The target is a 5'-nucleotidase from Streptomyces, possibly a single domain of it. Its binding site combines an acidic loop and helix with a neighbouring pair of strands. The binder is an antibody Fv.

Target sequence: MTPDVWVRVNSAAFGGRMVRADTIEQVRWDRKTPQHLILTLHNGDEVHQDVRGGAPIDDMDDAEGDELAEHLVSAIARASDRPGGHILDLRRDEATGRLGWFRTPLVDKPWAE

Starting design: VH: QVQLVQSGAEVKKPGSSVKVSCKASGGTSRIRTVSWVRQAPGQGLEWMGWIILKNRKTNYAQKFQGRVIITADESSNTAYMELNSLKSEDTAVYYCAKQSLVGIDPDLPPTFGPLSIWGQGTMVTVSS VL: DIVLTQTPLSLPVSLGDQASISCRSSQSLVNSNGSTYLHWYLQKPGQSPKLLIYKVSRRFSGVPDRFSGSGSGTDFTLKISRVEAEDLGVYFCSQDTQDLRTTFGAGTKLELK

Structure prediction before any mutation:
Amino acid sequence: MTPDVWVRVNSAAFGGRMVRADTIEQVRWDRKTPQHLILTLHNGDEVHQDVRGGAPIDDMDDAEGDELAEHLVSAIARASDRPGGHILDLRRDEATGRLGWFRTPLVDKPWAE
Amino acid sequence: QVQLVQSGAEVKKPGSSVKVSCKASGGTSRIRTVSWVRQAPGQGLEWMGWIILKNRKTNYAQKFQGRVIITADESSNTAYMELNSLKSEDTAVYYCAKQSLVGIDPDLPPTFGPLSIWGQGTMVTVSS
Amino acid sequence: DIVLTQTPLSLPVSLGDQASISCRSSQSLVNSNGSTYLHWYLQKPGQSPKLLIYKVSRRFSGVPDRFSGSGSGTDFTLKISRVEAEDLGVYFCSQDTQDLRTTFGAGTKLELK
Repeated sequence: MTPDVWVRVNSAAFGGRMVRADTIEQVRWDRKTPQHLILTLHNGDEVHQDVRGGAPIDDMDDAEGDELAEHLVSAIARASDRPGGHILDLRRDEATGRLGWFRTPLVDKPWAE
Repeated sequence: QVQLVQSGAEVKKPGSSVKVSCKASGGTSRIRTVSWVRQAPGQGLEWMGWIILKNRKTNYAQKFQGRVIITADESSNTAYMELNSLKSEDTAVYYCAKQSLVGIDPDLPPTFGPLSIWGQGTMVTVSS
Repeated sequence: DIVLTQTPLSLPVSLGDQASISCRSSQSLVNSNGSTYLHWYLQKPGQSPKLLIYKVSRRFSGVPDRFSGSGSGTDFTLKISRVEAEDLGVYFCSQDTQDLRTTFGAGTKLELK
């Protein structure tokens, strides 16, 4: 059974879109464009994930950008090992300001009753 | 291009306290987490603790628990380290450094990155 | 606390030599997310430490490719393929795996014979 994992991506040009995780061939951080993670899809498209999270100008360093890219790859892998469908989205924690990938199961709680 | 600029050198007597400042300047970036690290003359590096500037949450090395107070002012992008009850063995260069802190994943504990940007250091000399 | 033991404490070299520095941890540095949080810093005489390598093998921005890191679990190595004068100084390994608390190795002084 193919896992149903989706990544929510916010592109400056197009706003939000949902990308099926199994269509992602590459995730990279590029220090020349520190405001984005770059996702390359197997159909040739590049999508950009804004990593500023809506905050006033906030550039990540190389270690943070690389960690965030790797975090997405590992989050996809772990979500794929779970039953059901999942959404991964980039979230900034309000209390700490930390940036990371958050997994939300697609299971509707009313259905779980 | 963010730089961490620390307050100047200090000479202190045993039993007193010192407070060192660390201000992020240059560029437009905000520093979210700062660690403090000291180095006695001719010695290695010794981590003292960190602070998250936004919520002022701290974590201190066991050796300094009870003597160190790390504070921050997010609006001025400045962290402070205060060390109390100074002894001669506290003579050291005190550094602040940007601590990378990435990872909100409900399935995993939070992660740290390395100390990627360091201040110039503040010499604190404790002598009678 | 996790103890990092560096060897050697002093490493005399001639310019152009290959240099190898070991860092051994008292316990595994593999985080529950699968990554290994072992880093290397260089402190040149009279300067603040600077990040060289993060997460075992990742070169930070501006670090020449003659620096490489390797290892797993508890045993880690920093190599310099051809030592240059600007590489002289003290090398520290560090970890921040457990309880978000950092520890450092004692340092290895790379110096001319």

Numbering is sequential along each chain. Binder residues are marked heavy or light, and unmarked residues belong to the target. At the start, heavy CDR-H3 lies between the helix carrying E64 and E67 and the strand carrying R98, while light CDR-L2 faces D62, D66 and E70. All structures and outcomes are computed, not measured: each effect comes from comparing predicted interfaces. Every round modifies the parent sequence, meaning the best design so far.

## Round 1: heavy G103P

Heavy G103, in CDR-H3, hydrogen bonds through its backbone to R98 and L99. With proline here, the design comes out far ahead in the prediction and becomes the parent sequence. The ring gives up those bonds and rests against E67, L68 and H71, while heavy S100 gains a hydrogen bond to D61. Proline probably fills space against the helix and stiffens the loop in a suitable shape.

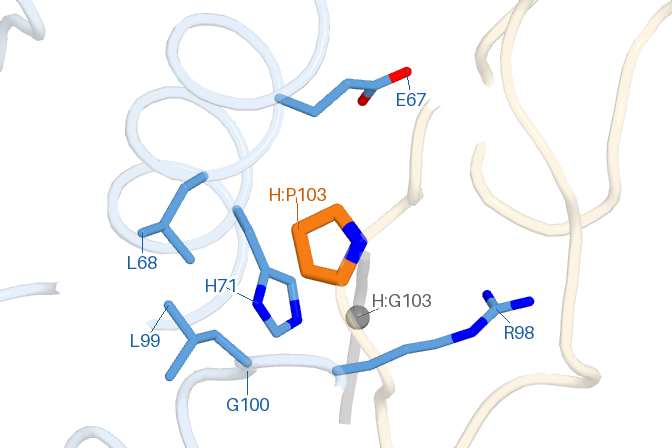
Heavy G103P beside E67, L68, H71 and R98, with the old side chain in gray, the new one in orange and target residues in blue. In every panel, a dashed line is a polar contact in that particular model; the description keeps to bonds found in a majority of the models.

## Round 2: heavy K98N/S100K/I104M, light S61Q

Heavy K98 forms salt bridges with D61 and E64, which heavy S100 also touches. Heavy I104 lies against D93, R98 and F102, and light S61 hydrogen bonds to D62. The combination falls far behind in the prediction and is dropped. Heavy N98 loses contact and heavy K100 takes over its salt bridges, while heavy M104 and light Q61 keep their predecessors' partners. Moving the positive charge may be costly, but no single replacement can be blamed.

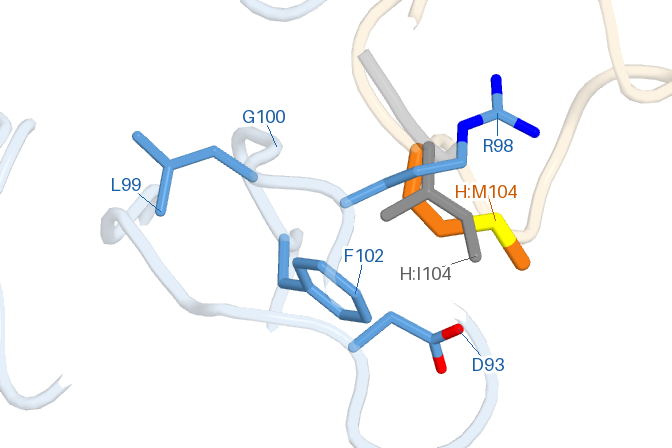
Heavy I104M with D93, R98, L99 and F102.

## Round 3: heavy L101H

The side chain of heavy L101 touches E64 and R98, and its backbone bonds to E64. Histidine comes out level in the prediction, so leucine stays. The backbone bond and the R98 contact both survive, suggesting that either side chain can do the job.

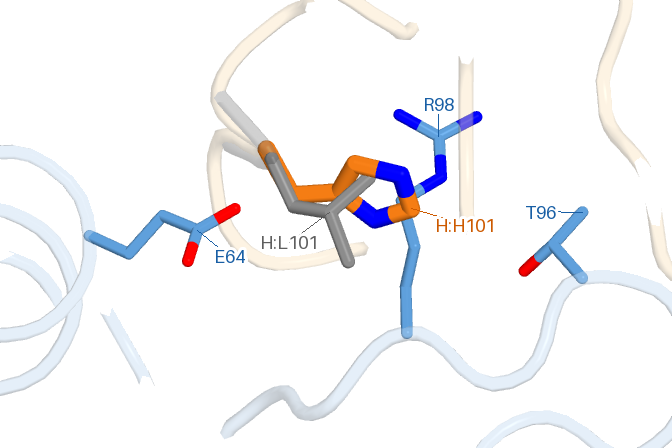
Heavy L101H near E64, T96 and R98.

## Round 4: heavy S100H

Heavy S100 hydrogen bonds to D61 and sits against E64. The prediction puts this replacement behind the parent sequence. Histidine reaches A63, E64 and E67 and bonds to the E64 backbone, but the bond to D61 is gone. A ring may be too bulky where a small hydroxyl fits, even though it touches more of the helix.

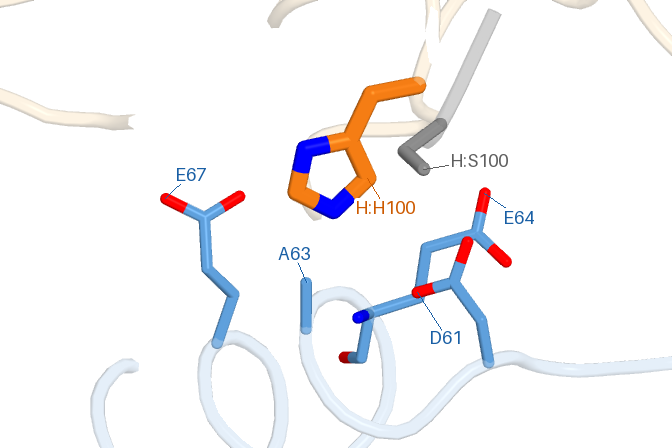
Heavy S100H among D61, A63, E64 and E67.

## Round 5: light D96T

Light D96, in CDR-L3, has no lasting contact with the target. Threonine comes out ahead in the prediction and is carried forward. It makes no stable contact either, so the contacts do not explain the gain. Removing a negative charge may help against an acidic site, or the effect may pass through loop shape.

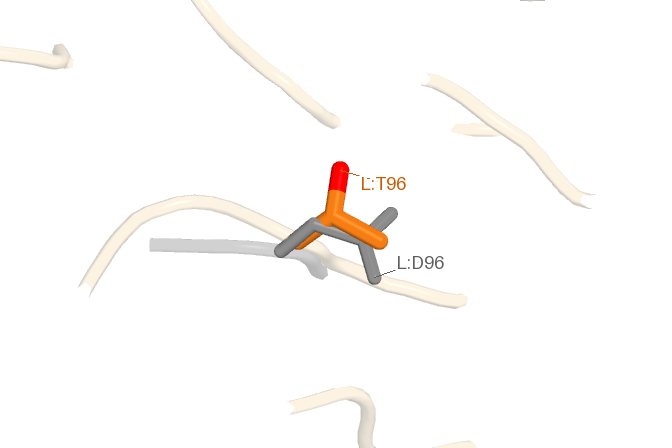
Light D96T, with no target residue near enough to draw.

## Round 6: heavy L108Y

In the current parent sequence, heavy L108 of CDR-H3 has no consistent target partner. The tyrosine variant finishes level in the prediction and is not kept. It only grazes R78, while heavy V102 and light Y37 lose touch with E67. The larger ring seems to add little by itself.

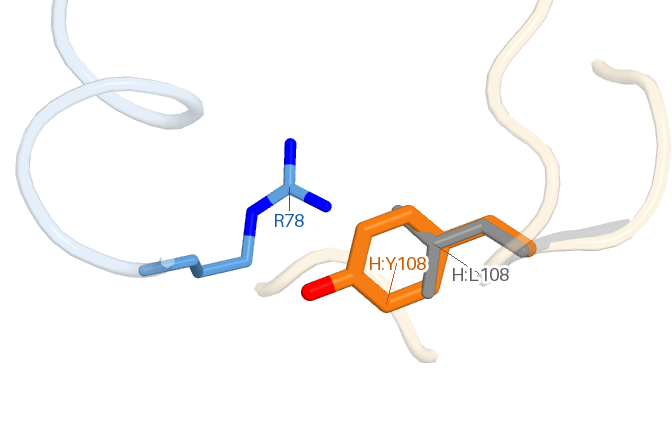
Heavy L108Y next to R78.

## Round 7: heavy S100D

This replacement puts a carboxylate where heavy S100 bonds to D61 and touches E64. It comes out behind in the prediction, and serine remains. Aspartate still touches E64, but its charge now lies close to both acidic residues and probably repels them. Like histidine, it also loses the hydrogen bond to D61.

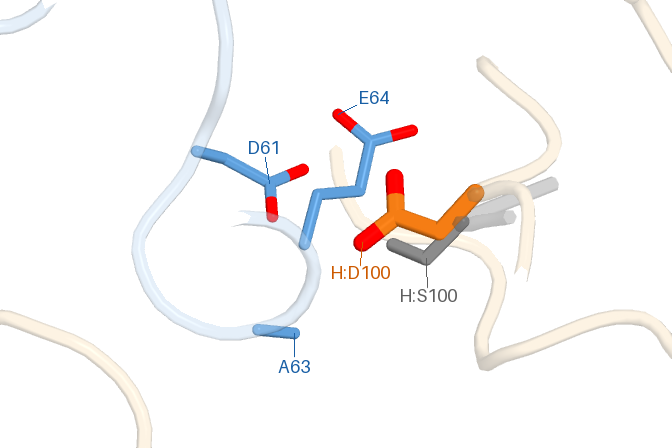
Heavy S100D with D61, A63 and E64.

## Round 8: heavy V102Y

Heavy V102 leans on E67 and bonds through its backbone to R98. In the prediction, tyrosine ends up behind valine and is discarded. It keeps both contacts and adds A63, but light Y37 no longer rests against E67, nor light Y54 against D66. The ring may crowd the place where the light chain meets the helix.

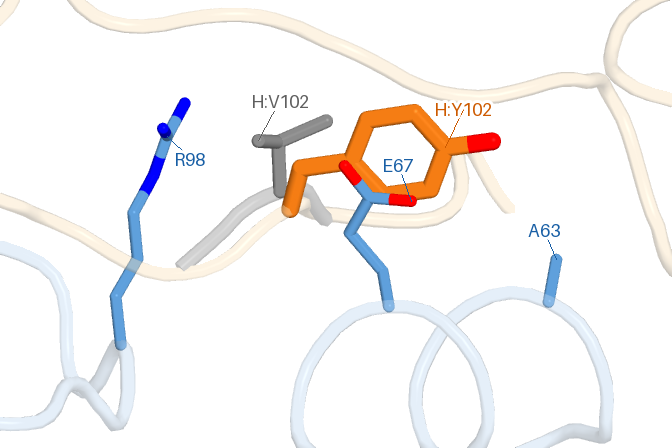
Heavy V102Y beside A63, E67 and R98.

## Round 9: heavy R56G

Heavy R56, in CDR-H2, does not engage the target in any stable way. The prediction has glycine level with arginine, leaving the parent sequence unchanged. Glycine finds no partner either, which suggests that this side chain is dispensable.

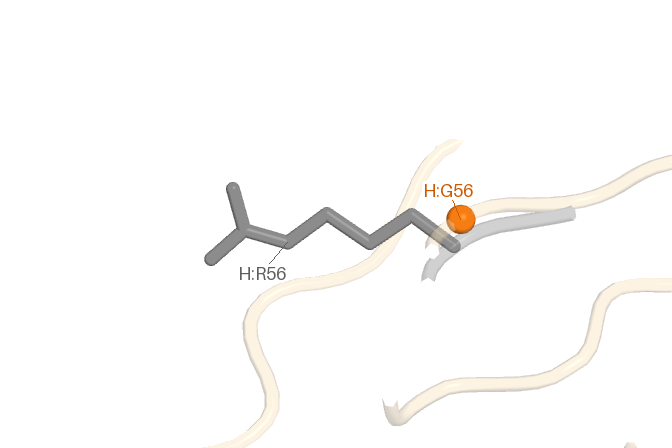
Heavy R56G, with no target residue in drawing range.

## Round 10: heavy N55S

Heavy N55 hydrogen bonds to the backbone of A95. Serine comes out about even in the prediction and is not adopted. The shorter side chain just brushes A95, and neighbouring CDR-H2 contacts with E94 and T96 disappear. This edge of the interface appears to contribute little.

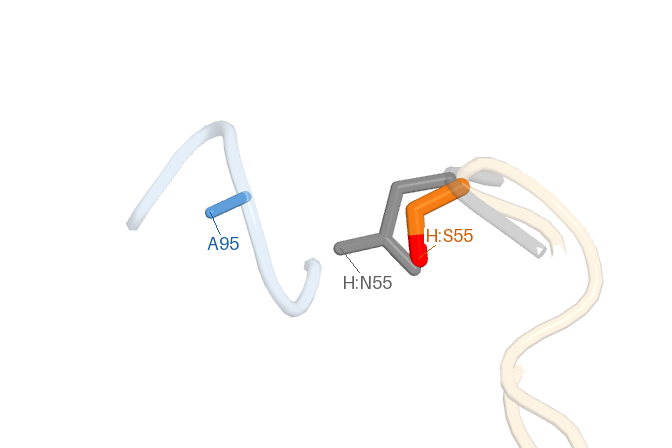
Heavy N55S next to A95.

## Round 11: heavy I104Q

Heavy I104 contacts D93, R98 and F102, and its backbone pairs with that of L99. Neither ahead nor behind in the prediction, the replacement is set aside. Glutamine keeps R98 and the backbone bond but leaves D93 and F102. The backbone pairing may matter more than the side chain, although new heavy-chain contacts with I57 and D59 could mask a loss.

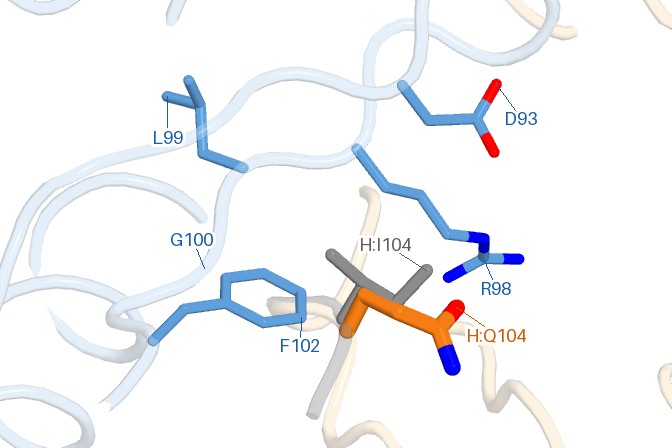
Heavy I104Q with D93, R98, L99 and F102.

## Round 12: heavy P103L

The ring of heavy P103 sits against E67, L68 and H71. Leucine lands far behind in the prediction, so proline is retained. Leucine touches H71 and L99 but leaves E67 and L68, and the backbones of heavy V102 and heavy T111 lose their bonds to R98. As glycine also trails proline, the position probably needs the ring's compact shape and rigidity, beyond simple hydrophobicity.

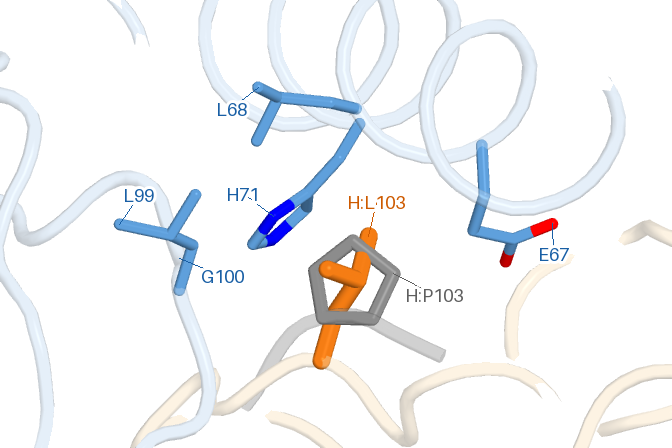
Heavy P103L among E67, L68, H71 and L99.

## Round 13: heavy K54T/R56G/I104Y/L108Y

Heavy K54 touches E94, and heavy I104 lies on D93, R98 and F102, while heavy R56 and heavy L108 have no regular partners. Together the replacements come out ahead in the prediction, and all enter the parent sequence. Heavy Y104 keeps the contacts of isoleucine, heavy Y108 settles against R78, and heavy T54 and heavy G56 make no lasting contact. In CDR-H1, heavy S29 gains a hydrogen bond to R52 and heavy R30 a backbone bond to I57.

Aromatic rings often stack well on arginine, which may help at R78 and R98. However, heavy R56G and heavy L108Y are each neutral alone, and the other two are untested alone, so the gain belongs to the set.

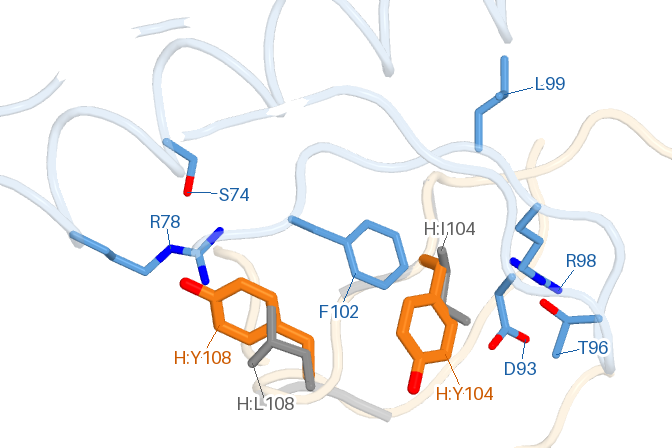
Heavy I104Y/L108Y with R78, D93, R98 and F102.

## Round 14: heavy T28M/R32D/D107R, light K55S

Heavy T28 skims P56 and I57. Salt bridges join heavy R32 to D58, heavy D107 to R78, and light K55 to E67 and E70, though heavy R32 also lies near the positive R92. This set comes out far behind in the prediction and is not kept.

Heavy D32 now pairs with R92, but the original salt bridges are gone and heavy R107 faces the like charge of R78. Heavy M28 and light S55 hardly reach the target. Disrupted charge pairing is the likely cause, with each replacement's share unknown.

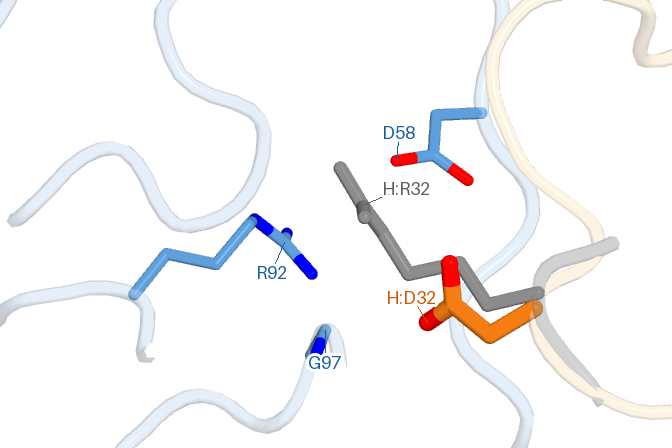
Heavy R32D near D58, R92 and G97.

## Round 15: heavy S29Y

Heavy S29 hydrogen bonds to R52 and touches D59. Tyrosine draws level in the prediction, and serine stays. The ring lies against R52 and I57, and heavy T28 gains a backbone bond to I57, plausibly an even trade for the lost contacts.

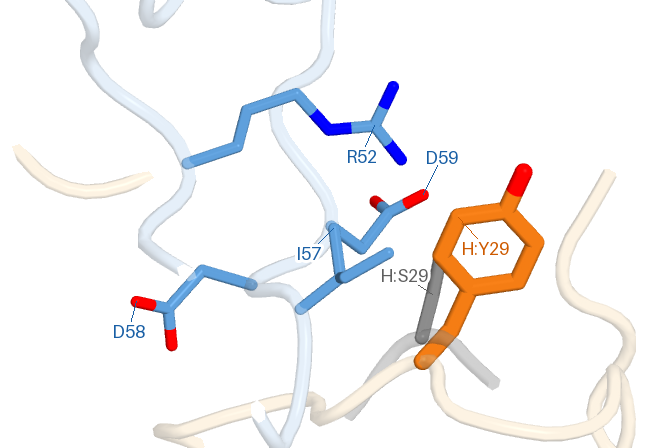
Heavy S29Y beside R52, I57, D58 and D59.

## Round 16: light Y54M

Light Y54, a framework residue, rests on A63 and hydrogen bonds to D66. Methionine leaves the design behind in the prediction and is dropped. It preserves the A63 contact but has no hydroxyl to offer D66, and light R58 also loses its packing there. A looser hold on D66 probably explains the result.

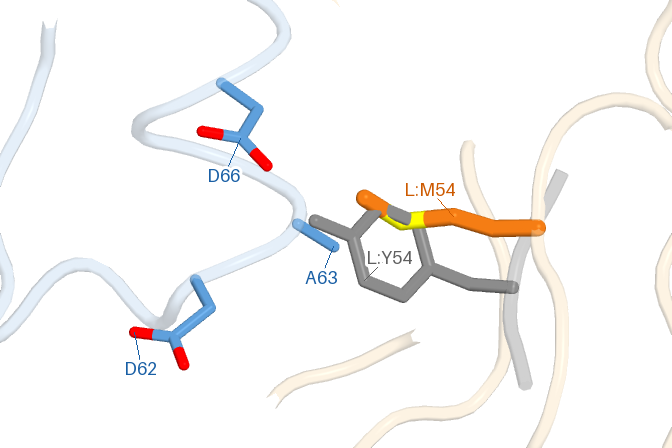
Light Y54M with D62, A63 and D66.

## The resulting design

The best design overall comes from round 13. It carries heavy K54T/R56G/G103P/I104Y/L108Y and light D96T, and comes out far ahead of the start in the prediction. Its interface is modelled with confidence, though whether it really binds is unknown.

Final design: VH: QVQLVQSGAEVKKPGSSVKVSCKASGGTSRIRTVSWVRQAPGQGLEWMGWIILTNGKTNYAQKFQGRVIITADESSNTAYMELNSLKSEDTAVYYCAKQSLVPYDPDYPPTFGPLSIWGQGTMVTVSS VL: DIVLTQTPLSLPVSLGDQASISCRSSQSLVNSNGSTYLHWYLQKPGQSPKLLIYKVSRRFSGVPDRFSGSGSGTDFTLKISRVEAEDLGVYFCSQTTQDLRTTFGAGTKLELK

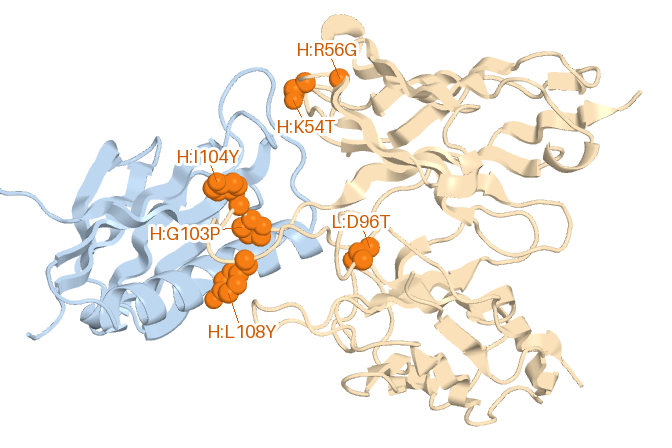
The whole final complex, with the target in pale blue, the binder in pale orange and side chains that differ from the start as orange spheres.

## What the predictions favor

The predictions favor a CDR-H3 that fits closely between the target's helix and strand. Proline is preferred at heavy 103, against E67, L68 and H71, flanked by backbone bonds to R98 and L99. Heavy 102 does better with valine than with tyrosine, and heavy 100 with a small, neutral hydrogen bond donor for D61.

Around this core, the favored design matches the target's charges: heavy K98 faces D59, D61 and E64, heavy R32 faces D58, light K55 faces E67 and E70, and heavy D107 faces R78. Support for these pairings comes only from combined replacements. Single replacements favor tyrosine over methionine at light 54 and threonine over aspartate at light 96.

Heavy 29, 55, 56, 101, 104 and 108 tolerate the single replacements tried, and tyrosines at the last two belong to a favorable combination. The changes to avoid, by these predictions, are added bulk at heavy 100 or 102, an acid beside D61 and E64, loss of the proline at heavy 103, and removal of several salt bridges at once.